The target was the PTS sugar transporter subunit IIA from a candidate division KSB1 bacterium.

Target sequence: MDKLDLVPFFNESLFVPALQAKSKEGVLEELVTCFVNSGFVRNPAIVLEMIHRREQLGSTGIGHGLAIPHGRSTAAPELMIAFGCSKKGIEWEAMDGEPVHLVFMVIAPPQEQDNKYLPVLGRLVEILSHSRDRDKFRNVNSFSDFIKLLKN

Starting binder sequence: SEEQEEEMEKEIEELVKVHQKIRKLIKKLAKIKKKEGGDEEEIEELKEELLEAVDAFFFIALKIIFLMFAN

The predicted pose of the binder on its target:
């Protein structure tokens, strides 16, 4: 079975290599705004409410400077991923106590024909398991280079 | 290490809490389905809550794997 290709779920309009926000809530809002401005999400309030509900079930900061906020919403017609990077780091309440530098926000519809949501989450964790790969994502400045990292 | 053991215990506590929520939701759904004329809107809301909890359970398992094997 071939590994799931993540490239189709990213878009240049959802690529934020220099997050402006300095807090967890600010980053969530900044990334959801990108989804809305690009036309991938219709209602920011509904999506933020869903993300907050999900965060209450357990932090999406998974350690080693990585967070994967995620959830399903009727405001999203298809599964998409936004990439964010913070040079200074964000307090995300990750269990290892380290600030978050890489954020992959995954928003999906409530029902999927292809059932890709959980496989996408698993694949993200897999490709980000090694510090060398995480370091490469922290230093990427263009969407074309970002896509090259995903393909490798 | 002692720090990794503490982190693991916290993740396991999260997993147990979400598991308990899943069990509670399943019991609520079973009760409503046994009643005649069960509220269809309430059933749908409980199914959505259950899906959210199951998705969170899956992600906590991914966090535990990441804690164990990421470098």
């Amino acid at each position: 079975m071939d590994k799931l290709d993540l490239v189709p779920f990213f878009n240049e309009s959802l690529f934020v290599p220099a997050l402006q926000a300095k807090s967890k809530e600010g980053v969530l809002e900044e990334l959801v705004t990108c989804f809305v401005n690009s036309g991938f999400v219709r209602n920011p309030a509904i999506v933020l409410e869903m993300i907050h509900r999900r965060e209450q079930l357990g932090s999406t900061g998974i350690g080693h400077g990585l967070a994967i906020p995620h959830g399903r919403s009727t405001a999203a017609p298809e599964l998409m991923i936004a990439f964010g990077c913070s040079k200074k780091g964000i307090e995300w309440e990750a269990m290892d106590g380290e600030p978050v530098h890489l954020v992959f926000m995954v928003i999906a519809p409530p029902q999927e024909q292809d059932n890709k949501y959980l496989p996408v989450l698993g694949r993200l964790v897999e490709i980000l398991s090694h510090s060398r790969d995480r370091d490469k994502f922290r230093n990427v400045n263009s969407f074309s280079d970002f896509i090259k990292l995903l393909k490798n | 290490s002692e720090e990794q053991e503490e982190e693991m215990e916290k993740e396991i506590e999260e997993l147990v809490k979400v598991h308990q929520k899943i069990r509670k939701l399943i019991k609520k759904l079973a009760k409503i389905k046994k009643k005649e004329g069960g509220d269809e809107e309430e059933i749908e809301e409980l199914k959505e809550e259950l899906l959210e909890a199951v998705d969170a359970f899956f992600f906590i398992a991914l966090k535990i794997i990441f804690l164990m094997f990421a470098n």

All structures and binding outcomes below were computed, and none was tested by experiment.

## Round 1: positions 21 and 66

It would seem that changing Lys21 to Val and Phe66 to Ile left predicted affinity far lower. The variant could not be placed reliably on the target. In the parent, Lys21 lay against target Leu57, and Phe66 sat among target Ile62, Gly63, His64, Leu66, Val125 and Ser129. A smaller, branched Ile may have failed to span that broad site, although the two changes were not separated.

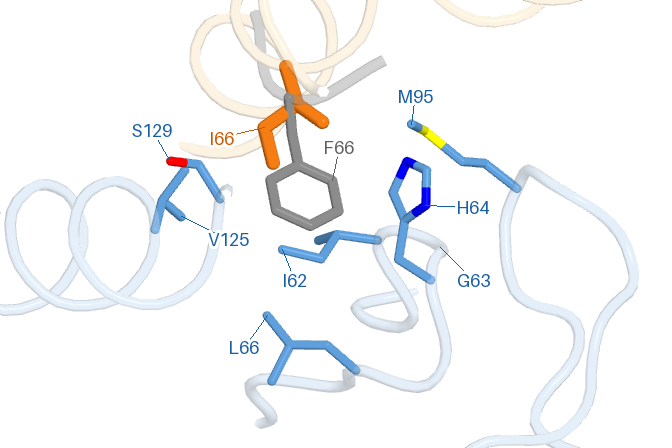
Phe66 to Ile near target Ile62, His64, Leu66 and Val125, with the old side chain gray, the new one orange and target residues blue. In every panel, a dashed line is a polar contact in that particular model; a bond that most other predictions lack is treated as absent in the text.

## Round 2: position 48

Glu48 to Met made the design a stronger predicted binder. Glu48 had no lasting contact with the target, whereas Met48 rested on Pro110 in a target loop. The flexible, nonpolar side chain probably suited the proline ring better than a carboxylate did. This variant became the parent.

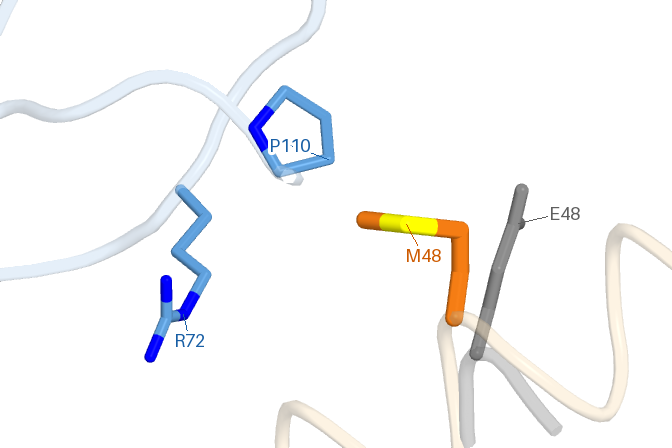
Glu48 to Met, with target Arg72 and Pro110.

## Round 3: positions 58, 62 and 63

With Phe58 to Val, Leu62 to Ser and Lys63 to His, the modelled grip on the target was far looser. Val58 still touched target Leu118, but Ser62 lost the leucine's packing on target Leu121, Gly122 and Val125. His63 stayed against target Ile62 without the lysine's hydrogen bond to the backbone of target Ser59.

Binder Phe59 and Phe66 also lost some packing, and Glu7 came near the like-charged target Asp96. New contacts from Glu14 to target Gly58 and Ser59 did not compensate. A thinner hydrophobic core was a plausible cause, and the parent was retained.

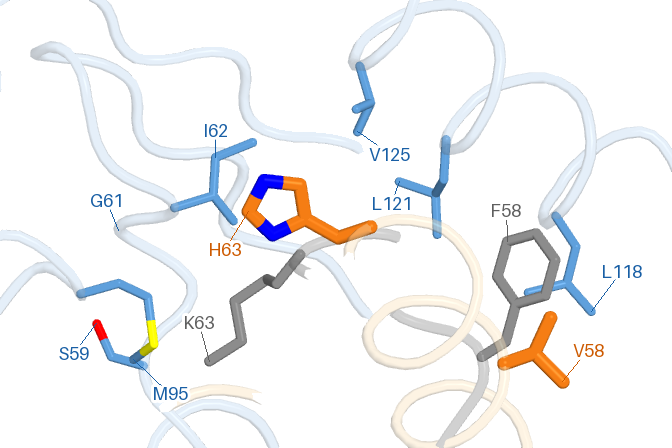
Lys63 to His and Phe58 to Val, with target residues including Ser59, Ile62 and Leu118.

## Round 4: positions 56 and 63

The predicted interface for Ala56 to Ile with Lys63 to Arg was worse than the parent's. Ala56 had fitted against target Arg54 and Leu57, while Ile56 met only Leu57. Arg63 kept the lysine's contacts and reached target Met95, but brought its positive charge close to target Arg54. Binder Glu7 and Lys21 also lost their contacts. Either crowding at 56 or repulsion at 63 could have been responsible, and neither change was kept.

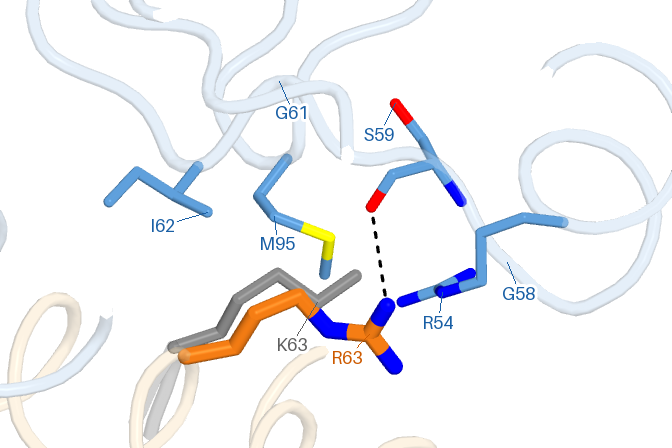
Lys63 to Arg, with target residues including Arg54, Ser59, Ile62 and Met95.

## Round 5: positions 55 and 59

Asp55 to Tyr with Phe59 to Leu was predicted to hurt binding severely. No dependable bound arrangement emerged. In the parent, Asp55 formed a salt bridge with target Arg72 and touched target Tyr117, while Phe59 lay against target Thr60, Ile62, Ile68 and His70. The pair removed both a complementary charge and a well-surrounded aromatic ring, and either loss might have been enough.

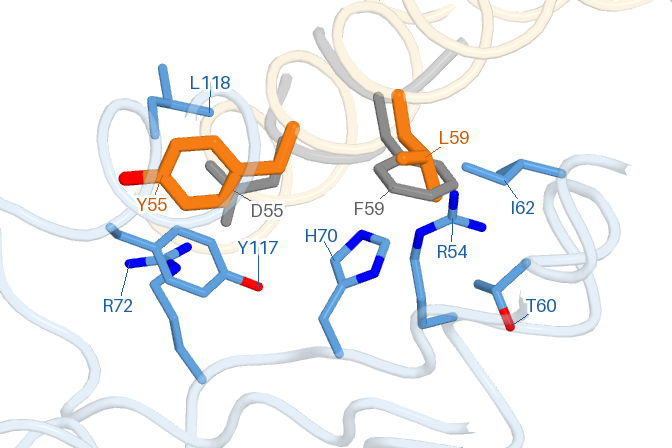
Phe59 to Leu and Asp55 to Tyr, with target residues including Ile62, His70, Arg72 and Tyr117.

## Round 6: positions 11, 51 and 66

After Glu11 to Asp, Leu51 to Gln and Phe66 to Leu, the complex was expected to form far less readily. The binder's position on the target was again uncertain. Glu11 had touched target Met95, and Leu51 had leaned on target Arg72. As in round 1, an aliphatic residue replaced the Phe66 ring, which suggested that hydrophobicity alone was insufficient there, though the other changes may have contributed.

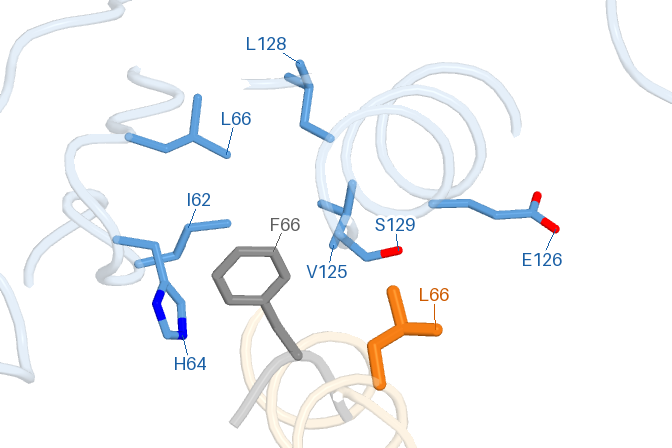
Phe66 to Leu, with target residues including Ile62, His64, Leu66 and Val125.

## Round 7: positions 7 and 11

It appeared that Glu7 to Met with Glu11 to Leu raised predicted affinity. These first-helix positions kept their partners: both touched target Met95, and position 7 also touched target Asp96. Nonpolar side chains probably matched the methionine better, and removing acids near Asp96 may have eased repulsion. Binder Met48 additionally reached target Arg72. Both changes were carried forward.

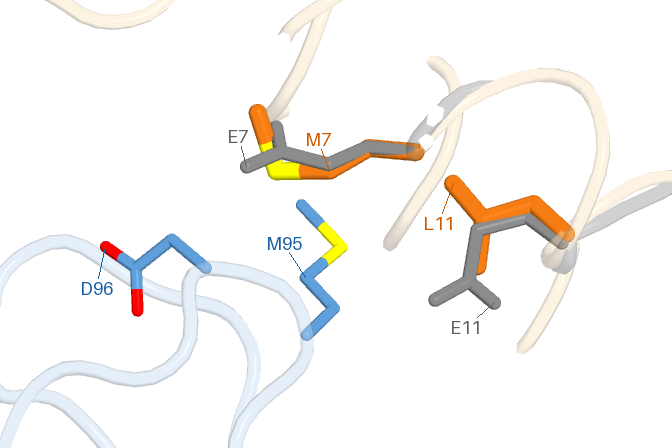
Glu7 to Met and Glu11 to Leu, with target Met95 and Asp96.

## Round 8: positions 40, 49 and 52

Glu40 to Lys, Glu49 to Met and Glu52 to Gln gave a predicted binder about as good as the parent. Positions 40 and 49 stayed clear of the target. Glu52 had formed a salt bridge with target Arg53, whereas Gln52 hydrogen-bonded to the backbone of target Met50 and lay along Arg53 and Arg54. The new contacts may have offset the lost charge pair. The parent was retained.

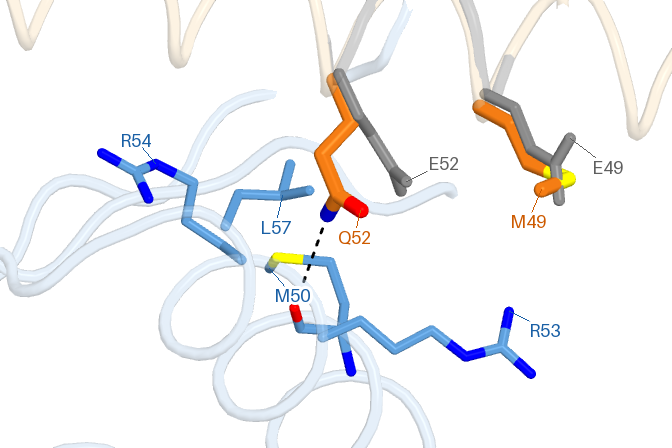
Glu52 to Gln and Glu49 to Met, with target Met50, Arg53, Arg54 and Leu57.

## Round 9: positions 6, 15 and 52

With Glu6 to Arg, Leu15 to Lys and Glu52 to Gln, the computed grip was tighter than before. Positions 6 and 15 had no persistent target contact in either form. Gln52 again traded the salt bridge for a hydrogen bond to the backbone of target Met50, this time packing on target Leu57 as well as Arg53 and Arg54. Binder Glu14 gained contact with target Gly58, while Met48 lost target Arg72.

Because Gln52 had also appeared in the neutral round 8, it could not be credited alone, and indirect effects of the other changes were possible. All three entered the parent.

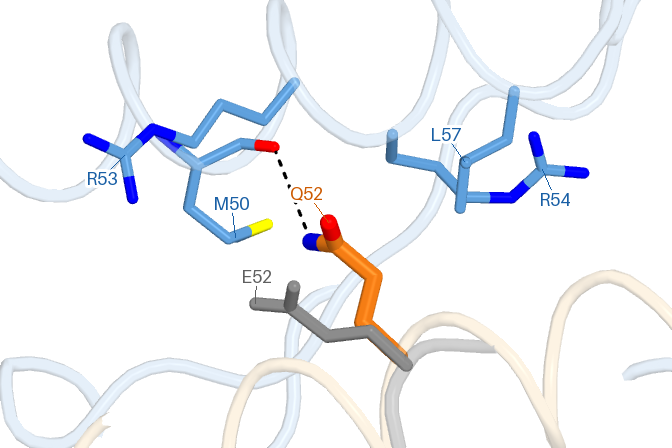
Glu52 to Gln, with target Met50, Arg53, Arg54 and Leu57.

## Round 10: positions 19 and 32

The modelled interface for His19 to Gly with Ile32 to Ala was roughly equal to the parent's. Neither first-helix position engaged the target before or after, which probably explained the tolerance for smaller residues. The changes were not kept.

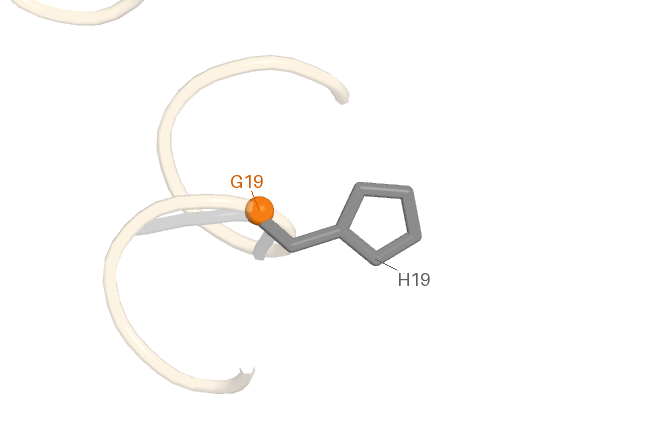
His19 to Gly, with no target residue near enough to be drawn.

## Round 11: position 53

Ala53 to Leu was about neutral for predicted binding. The alanine had only grazed target Leu57, and the leucine packed against it. However, binder Lys21 lost its contact with that same residue, and Gln52 lost its backbone hydrogen bond. The gain and losses may have cancelled, and Ala53 remained.

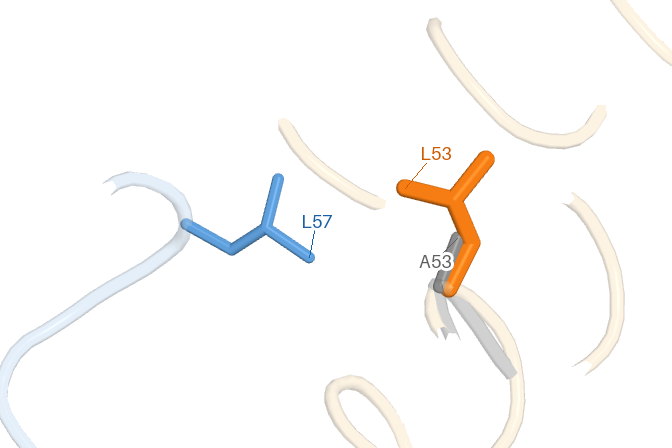
Ala53 to Leu, with target Leu57.

## Round 12: positions 14 and 52

When the binder underwent Glu14 to Asn and Gln52 to Lys, the complex was predicted to form much less readily. Asn14 exchanged contact with target Gly58 for a hydrogen bond to the backbone of target Leu57. Lys52 lost the glutamine's hydrogen bond and packing, and placed a positive charge beside target Arg53. That mismatch was the likelier cause, since both Glu and Gln had been tolerated at 52, but it was not tested alone. The parent was retained.

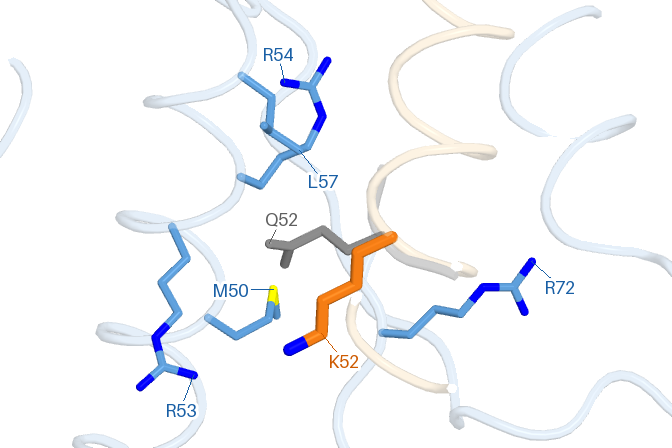
Gln52 to Lys, with target residues including Met50, Arg53 and Arg54.

## Round 13: position 18

It would seem that Val18 to Ile left predicted affinity about where it was. Both side chains only brushed target Leu57, so the extra carbon apparently added little buried surface. Val18 was retained.

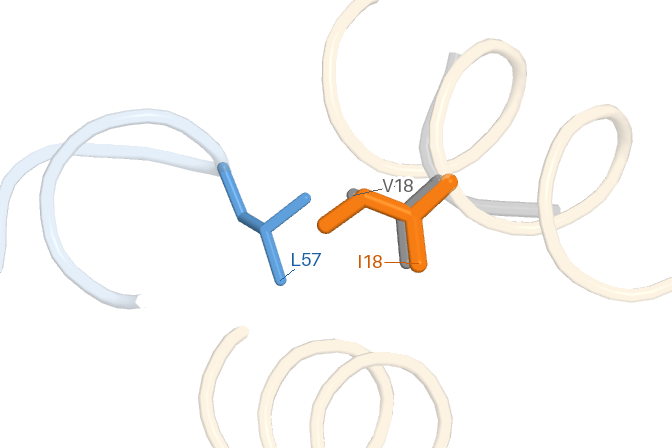
Val18 to Ile, with target Leu57.

## Round 14: positions 18 and 60

Val18 to Ile with Ile60 to Thr left the design an about equally good binder in the prediction. Ile18 remained at the fringe of target Leu57. Position 60, although next to the interface residue Phe59, made no regular target contact as either Ile or Thr. Neither change was adopted.

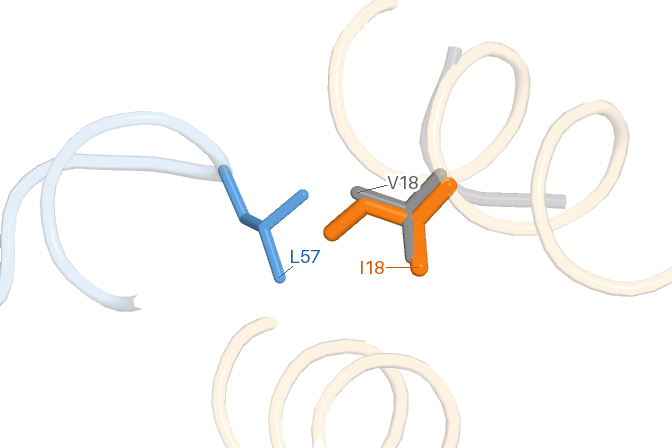
Val18 to Ile beside target Leu57.

## Round 15: positions 18 and 49

With Val18 to Ile and Glu49 to Met, the predicted grip was no appreciably tighter or looser. Ile18 now settled more fully against target Leu57, while position 49 stayed out of contact. As in round 11, extra packing on Leu57 brought no clear benefit, and the parent stood.

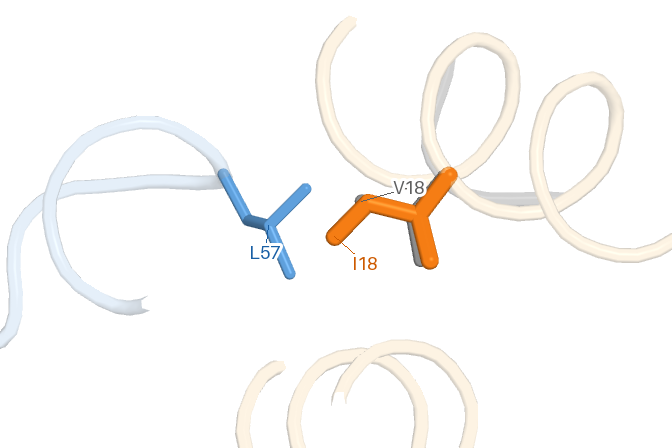
Val18 to Ile, shown with target Leu57.

## Round 16: positions 51 and 66

The computed interface for Leu51 to Met with Phe66 to Asn was far worse than the parent's. The variant had no well-defined binding position. In the parent, Leu51 touched target Arg72 and Pro110, and Phe66 occupied the largely nonpolar site around target Ile62, Leu66 and Val125. Leu to Met was conservative, so the small, polar Asn was the more probable cause. Both changes were dropped.

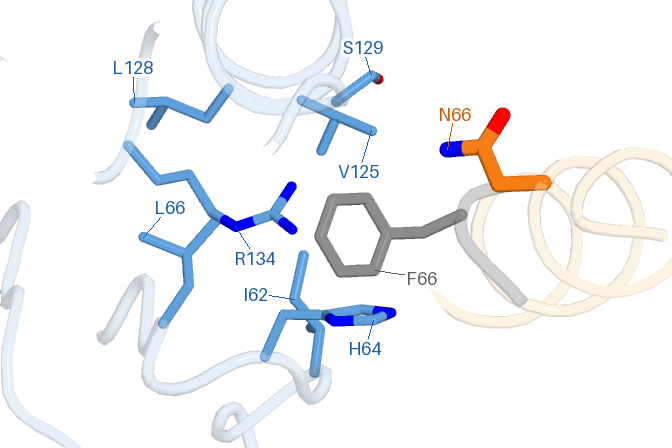
Phe66 to Asn, laid onto the parent's pose, with target residues including Ile62, His64, Leu66 and Val125.

## Round 17: positions 20 and 40

Gln20 to Arg with Glu40 to Lys was essentially neutral for predicted binding. Neither position held a contact with the target, so the added positive charge had no direct partner. Binder Met48 regained target Arg72 without evident benefit, and the parent was retained.

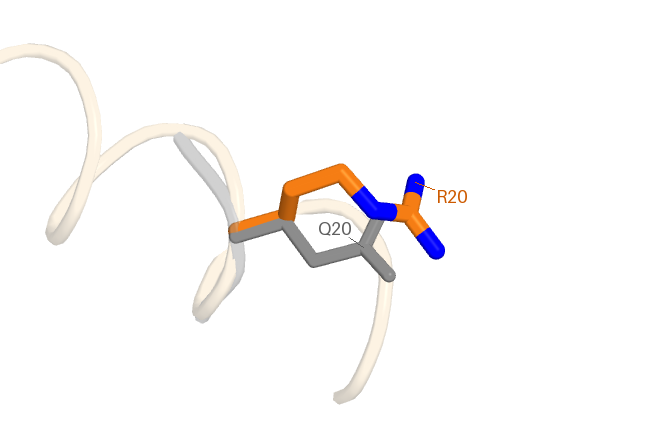
Gln20 to Arg, with no target residue within drawing range.

## Round 18: position 17

After Lys17 to Arg, the complex was expected to form about as readily. Lys17 had not engaged the target, and Arg17 kept the same charge while only skimming target Leu57. The change was not kept.

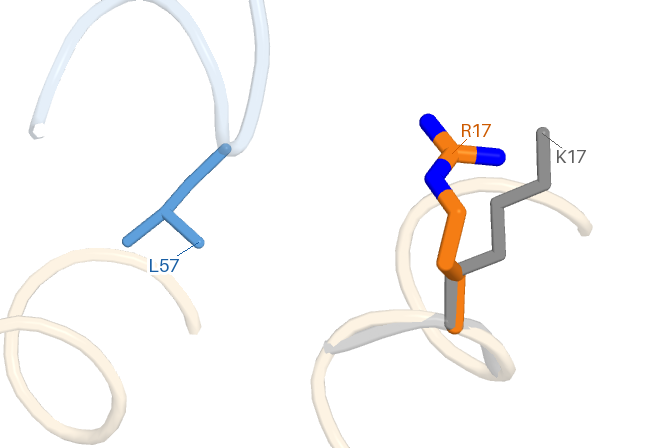
Lys17 to Arg, with target Leu57.

## Final design

The best design was the round 9 variant, which carried Glu6 to Arg, Glu7 to Met, Glu11 to Leu, Leu15 to Lys, Glu48 to Met and Glu52 to Gln. Its interface was modelled with confidence, and its predicted binding was far better than that of the starting binder.

Final binder sequence: SEEQERMMEKLIEEKVKVHQKIRKLIKKLAKIKKKEGGDEEEIEELKMELLQAVDAFFFIALKIIFLMFAN

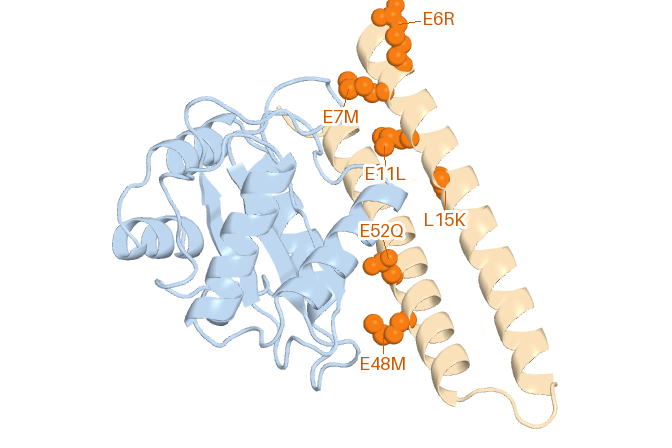
The final complex, with the target pale blue, the binder pale orange and side chains that differ from the start as orange spheres.

## What the predictions favored

The predictions favored an intact hydrophobic face on the binder's second helix. Phe58 and Leu62 covered the target helix from Leu118 to Val125, while Phe59 and Phe66 sat on either side of target Ile62. Around this face lay an acid at 55 paired with target Arg72, a small Ala56, and Lys63 bonded to the backbone of target Ser59. Every variant that altered these positions was predicted to bind worse, though each carried several changes. Terminal Asn71, never varied, added hydrogen bonds to target Ser129, His130, Ser131 and Arg134.

At the edges, the predictions favored nonpolar side chains in place of acids: Met48 on target Pro110, the only gain traced to a single change, and Met7 with Leu11 on target Met95. Position 52 accepted Glu or Gln beside target Arg53.

The predictions argued against smaller or polar residues in the core, especially in place of Phe66, and against bringing positive charge close to target Arg53 and Arg54. Extra bulk against target Leu57 offered no clear predicted gain, nor did most changes away from the interface.